Target, a DUF2247 domain-containing protein from Pseudomonas: MTLLPLNGHYIFSKTPWLNWAQLLFGLDKGYIDEQGVSSYICDSLTNSSPEQAYEIATMAPTEQNSIRVLLQSLANKNSQEEIDVTKPWIFLLLSHLLENKEQFEDPLQIIEELYSDFDYPEEIAPLVRYMPLPDGVEGSENRLYENWKTALSDYKELFSKESH

Starting minibinder, 66 residues: MDFLRSLTEKELNFLKQEAIEQLRRIRQAARNNGPNAEFYEKLIKETKEYIKYLAEILAEKKAAAQ

This is the structural model for those sequences.
């Protein structure tokens, strides 16, 4: 199993509240591909969805090269300056990796790569096995996995405060 | 009460997914049939309105389930 790209239906099941700028960020980083964007938007369609969302949701596989342009247009209309575009993707990647950890040779190495790729976010530091431990604390993989579950729970709490 | 409102959420989601797939096929046909553009534009519009109506009913059912 490879970590990326994430499946669009999976992303919708975990974070159905992504705005256009957050979704575009994932596409630009390769966390989701064009097919995944189409699938996510298809799941998200409501009677208030803009026409460009309907267009993306109904694109044939051979047309999907236009998805980035349409999604960029949607994101520009929303003026997303104060929205954190990165934390949802950290959550999604960590969630997917944990749920499928048995299918990866070294899930903890992948966490180290994510920590670096996201420019060393402090909330992820407890998951990184090369980090120094507090005095008197013994390191174990079980502790790292417990910290991992705690970090995901903290993200969920953060998002529920913001989704109102 | 119309027929669609009598359906379950599962049945309505199935219809919505089928309508989106139909819209995809209509758009492909429109691309291949330039002389019939007005006809296909009408079909696209009607299919989008149908999808919006299904989504509206789904939202009402989800709200009623609270």
């Amino acid at each position: 199993m490879t970590l990326l790209p994430l499946n669009g239906h999976y992303i919708f099941s975990k974070t159905p509240w992504l705005n256009w700028a957050q979704l575009l960020f994932g596409l630009d980083k390769g966390y989701i591909d064009e097919q995944g964007v189409s699938s996510y938007i298809c799941d998200s369609l409501t009677n208030s969805s803009p026409e460009q969302a309907y267009e993306i949701a109904t694109m044939a596989p051979t047309e999907q090269n236009s998805i980035r342009v349409l999604l960029q247009s949607l994101a520009n209309k929303n003026s997303q300056e104060e929205i954190d575009v990165t934390k949802p993707w950290i959550f999604l990647l960590l969630s997917h990796l944990l749920e499928n950890k048995e299918q990866f040779e070294d899930p903890l190495q992948i966490i180290e790569e994510l920590y670096s790729d996201f420019d060393y976010p402090e909330e992820i530091a407890p998951l990184v096995r090369y980090m120094p431990l507090p005095d008197g604390v013994e390191g174990s993989e079980n502790r790292l996995y417990e910290n991992w579950k705690t970090a995901l729970s903290d993200y969920k709490e953060l998002f529920s405060k913001e989704s109102h | 009460m119309d027929f669609l409102r009598s359906l379950t959420e599962k049945e309505l989601n199935f219809l919505k997914q089928e309508a989106i797939e139909q819209l995809r096929r209509i758009r492909q046909a429109a691309r291949n049939n330039g002389p019939n553009a007005e006809f296909y534009e009408k079909l696209i519009k009607e299919t989008k309105e149908y999808i919006k109506y299904l989504a509206e009913i789904l939202a009402e059912k989800k709200a009623a389930a609270q």

The site spans target S38 to E63, where helices and loops present acidic (E51, E55, E63), polar (T46, N47, T58, T62) and more hydrophobic side chains (C42, L45, Y54, M59). All replacements are in the binder, which starts without a reliable modelled pose. Structures, and whether a replacement strengthens, weakens or maintains binding, are computed rather than measured.

## Mutant 1

What follows from K to V at position 16, R to N at 24, R to Y at 27 and Q to N at 28, all in helix 1?

Prediction: The mutant scores below the start. Neither docks convincingly, so contacts cannot explain why.

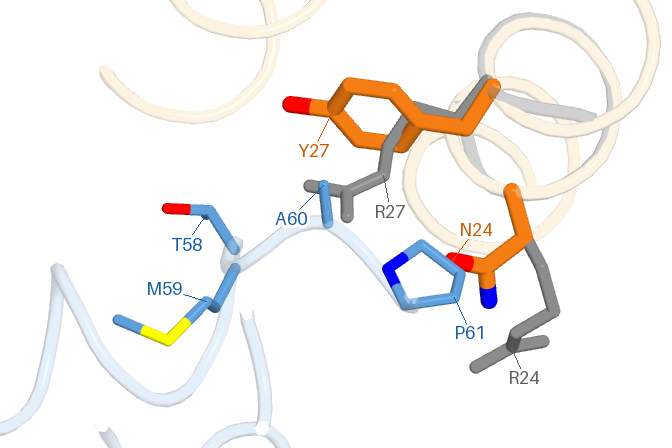
Replacements at 24 and 27 (old gray, new orange) with target T58, M59, A60 and P61 (blue). Dashes in these pictures mark polar contacts in a single prediction; a bond that most other predictions lack is treated as absent in the text.

## Mutant 2

What about K to I at position 16, R to I at 24, R to K at 31 and, in helix 2, K to A at 52?

Prediction: The calculation disfavors this set relative to the start, again with no dependable pose to interpret.

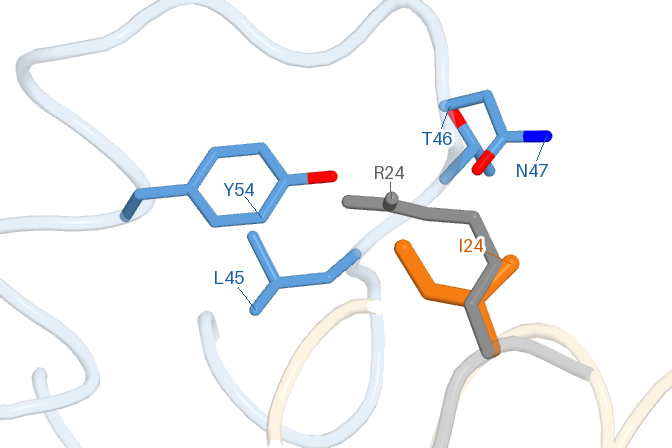
R to I at position 24, with target L45, T46, N47 and Y54.

## Mutant 3

How does R to H at position 24 fare alone?

Prediction: It scores below the start, which remains the current lead. The placement is too uncertain to suggest a cause.

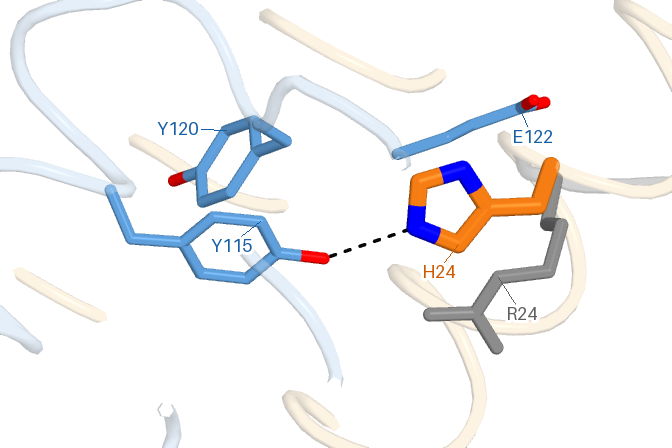
R to H at position 24, with target Y115, Y120 and E122.

## Mutant 4

What does L to A at position 23, in helix 1, do?

Prediction: It scores far above the start and becomes the current lead. A well-defined pose appears, with A23 against target T58. Leucine is probably too bulky here, whereas alanine's methyl group lets the helix approach closely.

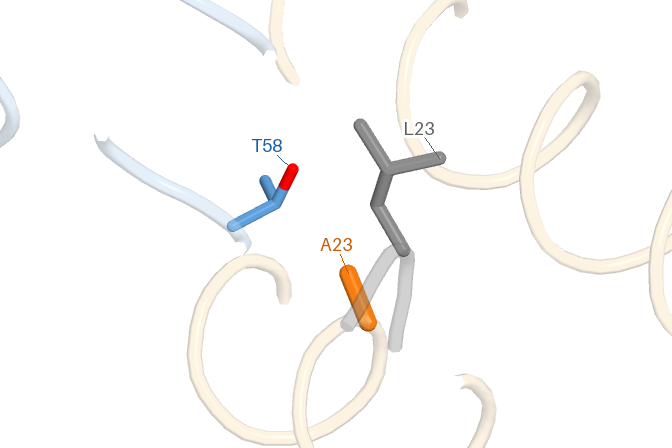
L to A at position 23, with target T58.

## Mutant 5

What happens with Q to H at position 28 and K to N at 52?

Prediction: The pair is strongly disfavored. In the current lead, Q28 hydrogen-bonds to target T62, and K52 lies against target N47 and Y54. The mutant has no reliable pose, and either replacement could be responsible.

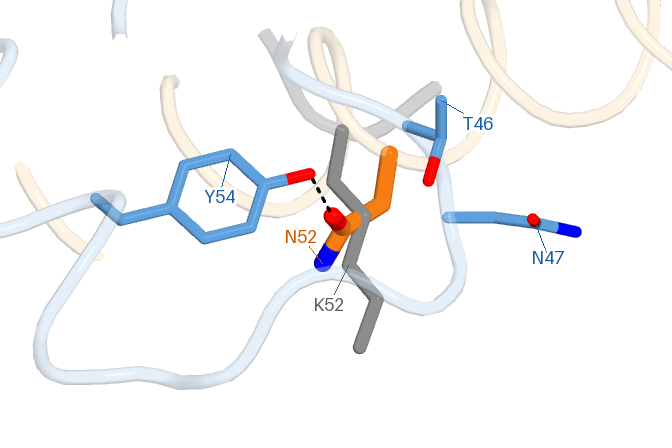
K to N at position 52, with target T46, N47 and Y54.

## Mutant 6

How do R to Q at position 24 and A to I at 55, in helix 2, fare?

Prediction: The calculation favors them, and both are kept. Q24 retains arginine's hydrogen bond to the target A57 backbone and its packing with T58 and M59, but gives up S38 and A60. Where alanine meets only target T46, I55 also reaches L45 and Y54. This broader hydrophobic contact plausibly helps, though neither replacement is tested alone.

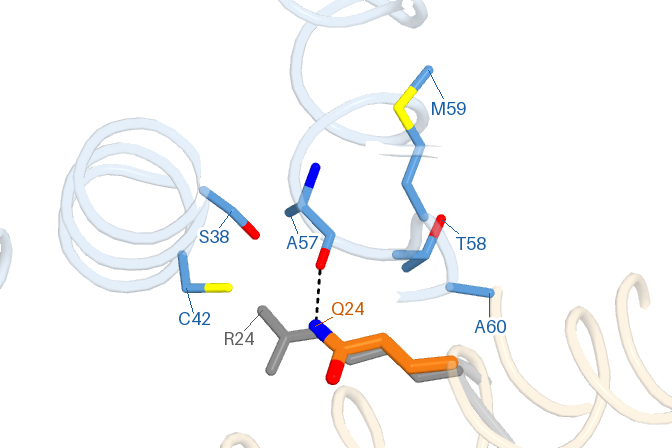
R to Q at position 24, with target S38, A57, T58, M59 and A60.

## Mutant 7

What results from K to L at position 16, A to D at 23, R to I at 27 and Q to R at 28?

Prediction: The mutant scores far below the current lead, and its placement becomes uncertain. Likely costs include putting a charge against target T58 and removing R27's salt bridges to target E55 and E63, but the effects cannot be separated.

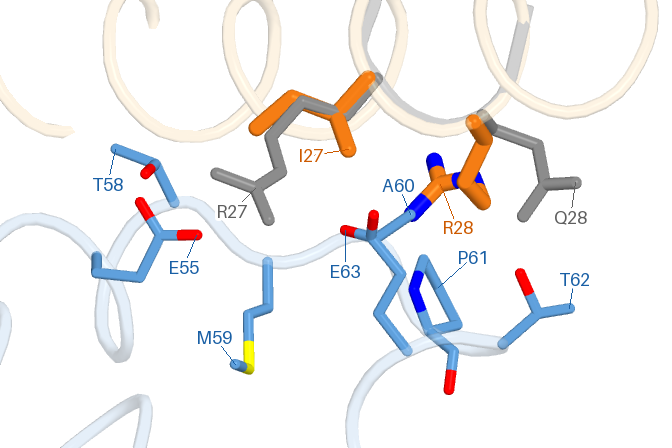
Replacements at 27 and 28, with target E55, T58, T62 and E63.

## Mutant 8

What about Q to R at position 24 with Q to E at 28?

Prediction: The mutant scores about level with the current lead, which stays. R24 regains target S38 and A60, while E28 keeps the hydrogen bond to target T62 but loses A60. Arginine's extra contacts may matter little, or the replacements may offset each other.

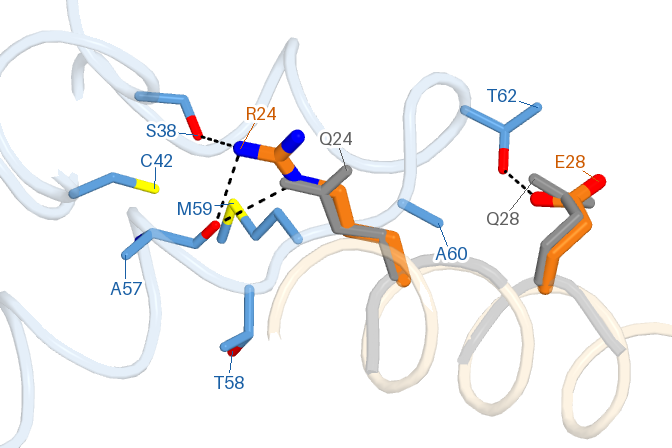
Replacements at 24 and 28, with target S38, A57, A60 and T62.

## Mutant 9

What do K to F at position 16 and R to E at 31, in helix 1, do?

Prediction: The calculation shows no real preference, and neither is kept. F16 trades a hydrogen bond to the target C42 backbone for packing with C42 and L45. E31 still bonds to target T62 but brings like charge near E63, a cost that seems small or compensated.

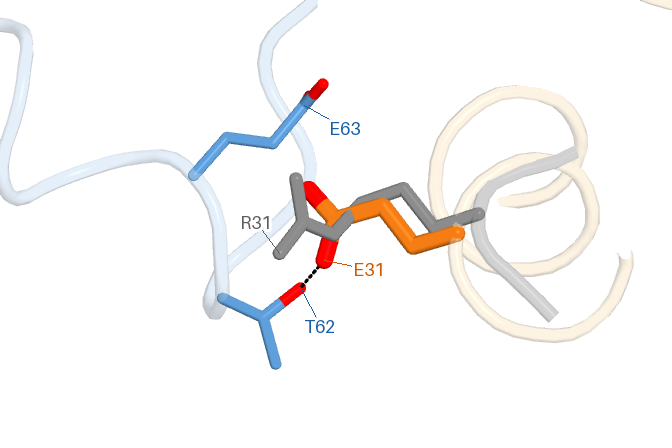
R to E at position 31, with target T62 and E63.

## Mutant 10

How does R to K at position 27 compare?

Prediction: Lysine scores below the current lead. R27 forms salt bridges with both target E55 and E63. K27 keeps the first and gains hydrogen bonds to target T58, but loses E63 and M59. Arginine's longer reach and broad charged tip apparently matter beyond charge alone.

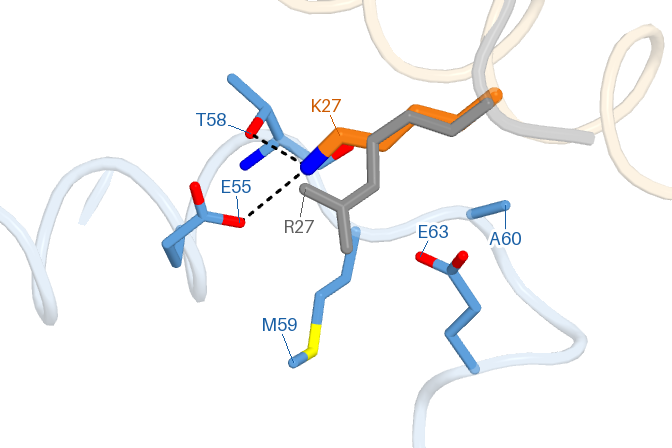
R to K at position 27, with target E55, T58, M59 and E63.

## Mutant 11

What follows from Q to M at position 24, R to H at 27, K to Y at 52 and I to M at 55?

Prediction: The calculation heavily disfavors the set, and no trustworthy pose remains. Removing the salt bridges from R27 to target E55 and E63, and from K52 to target E51, may contribute, although no replacement is isolated.

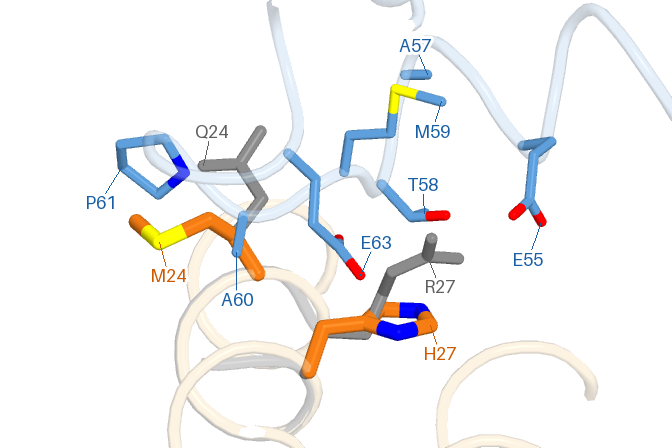
Replacements at 24 and 27, with target E55, A57, T58 and E63.

## Mutant 12

What does K to E at position 52 do?

Prediction: It scores below the current lead. Packing with target Y54 survives, but the salt bridge to target E51 becomes a meeting of like charges, and binder K48 loses its bridge to target E55. This acidic patch appears to prefer a positive partner.

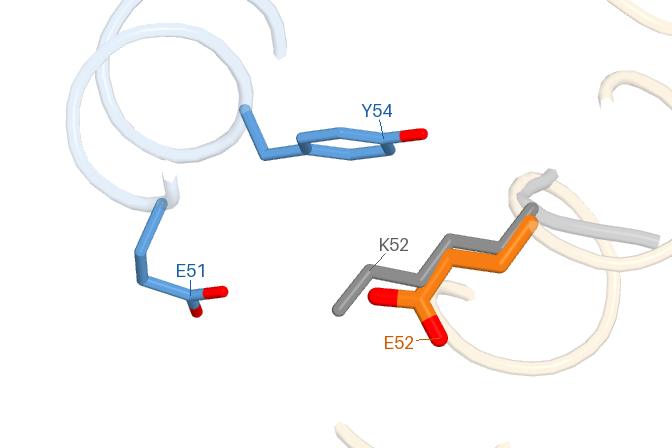
K to E at position 52, with target E51 and Y54.

## Mutant 13

How does A to D at position 23 fare alone?

Prediction: It scores far below the current lead and no longer docks reliably. Aspartate is larger than alanine and costly to strip of water, so it probably cannot fit against target T58. This replacement could suffice to explain mutant 7.

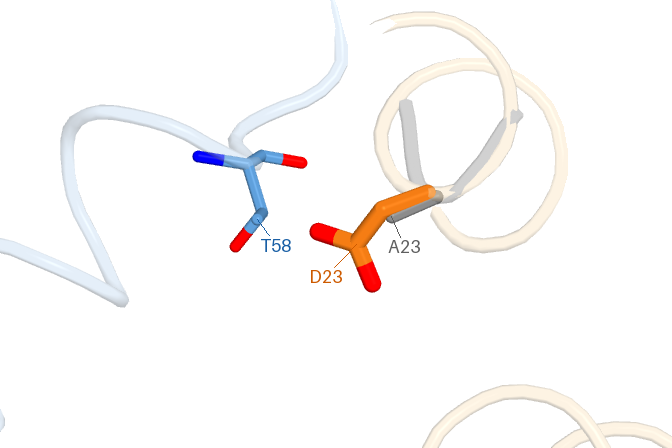
A to D at position 23, with target T58.

## Mutant 14

What happens with I to H at position 51 and K to F at 52, both in helix 2?

Prediction: The pair is strongly disfavored. I51 only grazes target Y54 and T58, whereas both new rings rest against Y54, and F52 also reaches target L45. However, salt bridges from position 52 to target E51 and from R27 to target E55 disappear, as does Q24's bond to target A57. The added packing seemingly cannot repay these polar losses.

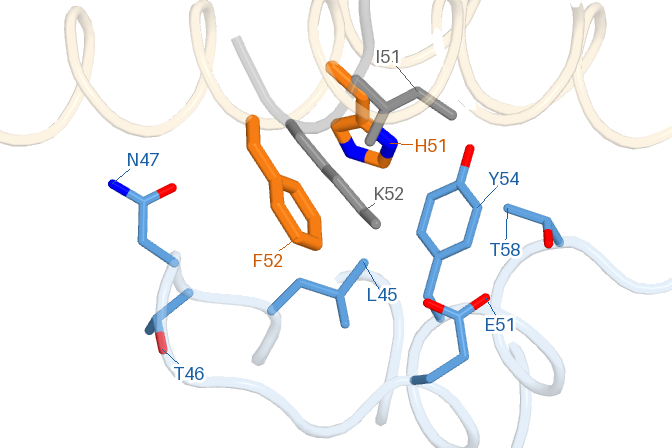
Replacements at 51 and 52, with target L45, E51, Y54 and T58.

## Mutant 15

What about Q to E at position 28 and R to Q at 31?

Prediction: The result is roughly a tie, so the current lead stays. E28 loses the hydrogen bond to target T62, while Q31 keeps its own and adds one to target E63. Loss and gain may cancel.

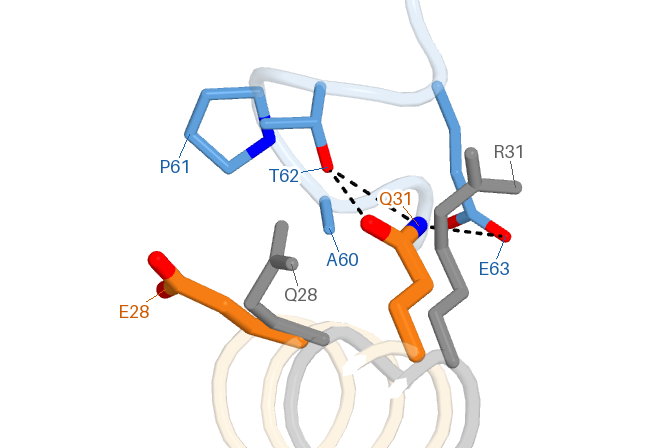
Replacements at 28 and 31, with target A60, T62 and E63.

## Mutant 16

What results from K to Q at position 16, A to N at 23, R to L at 27 and I to M at 55?

Prediction: The mutant scores far below the current lead and lacks a dependable pose. Crowding at target T58 by N23 and removal of R27's salt bridges would fit earlier results, though the blame cannot be apportioned.

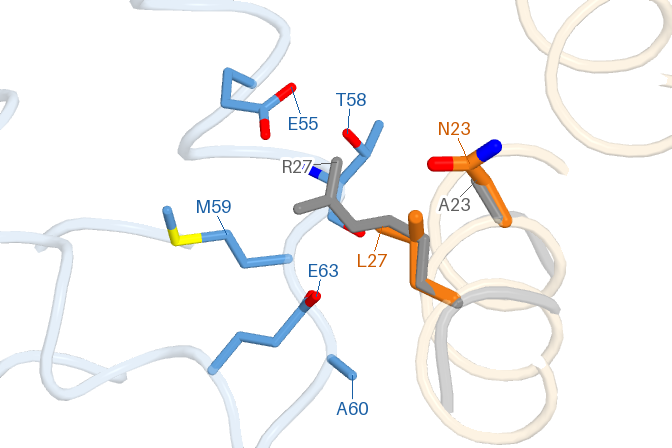
Replacements at 23 and 27, with target E55, T58, M59 and E63.

## Mutant 17

How do R to Q at position 31 and A to E at 59, in helix 2, fare?

Prediction: They score above the current lead and are carried forward. Q31 again adds a hydrogen bond to target E63. Alanine at 59 scarcely reaches target N47, but the longer glutamate lies against T46 and N47. Since mutant 15 also changes position 28, it cannot settle which replacement helps.

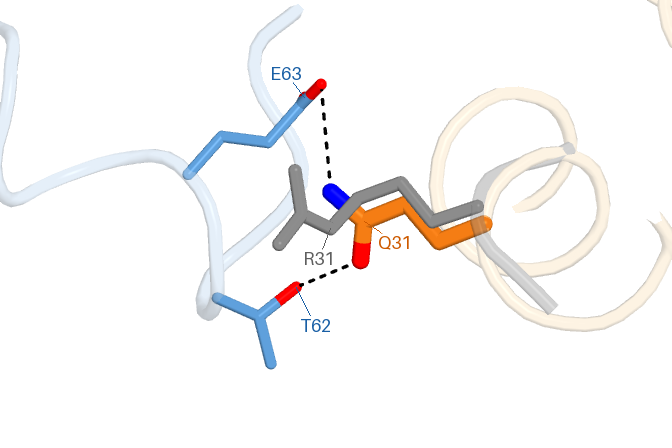
R to Q at position 31, with target T62 and E63.

## Mutant 18

What follows from S to T at position 6, in a loop, with I to L at 51, K to R at 52 and E to L at 56, in helix 2?

Prediction: The calculation favors the set, which becomes the current lead. R52 keeps lysine's contacts with target E51 and Y54 and adds hydrogen bonds to the N47 and S49 backbone. L56 meets target N47, where glutamate has no lasting contact. L51 stays against target Y54, and position 6 has no steady partner either way. A firmer hold on the target loop is a plausible explanation, but the credit belongs to the set.

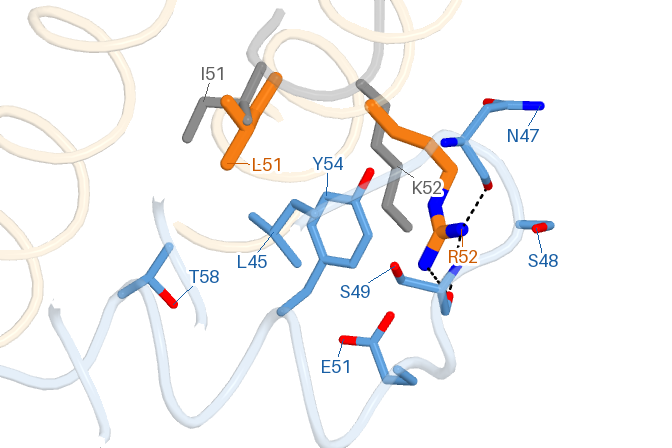
Replacements at 51 and 52, with target N47, S49, E51 and Y54.

## What the target wants

Mutant 18 is the best design overall, scoring far above the start: MDFLRTLTEKELNFLKQEAIEQAQRIRQAAQNNGPNAEFYEKLIKETKEYLRYLILILEEKKAAAQ

It carries A23, Q24 and Q31 in helix 1, L51, R52, I55, L56 and E59 in helix 2, and T6 in a loop.

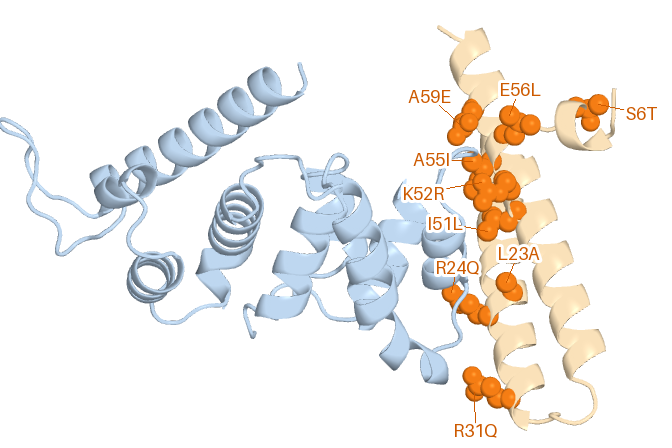
The final complex, with the target pale blue, the binder pale orange and side chains differing from the start as orange spheres.

On helix 1, the predictions favor a small side chain at 23, against target T58, and arginine at 27, spanning target E55 and E63. Glutamines at 24, 28 and 31 supply hydrogen bonds to the target A57 backbone and T62, while binder K16 and I20 meet target C42. Positions 16, 24, 28 and 31 tolerate some paired replacements.

On helix 2, they favor positive charge at 52, facing target E51, with binder K48 bridging target E51 and E55. Aliphatic side chains at 51, 55 and 56 and glutamate at 59 cover target Y54 and the L45 to N47 loop, though their support comes only from combined replacements.

The predictions argue against bulk or negative charge at 23, replacing arginine at 27 even with lysine, and giving up the positive charge at 52.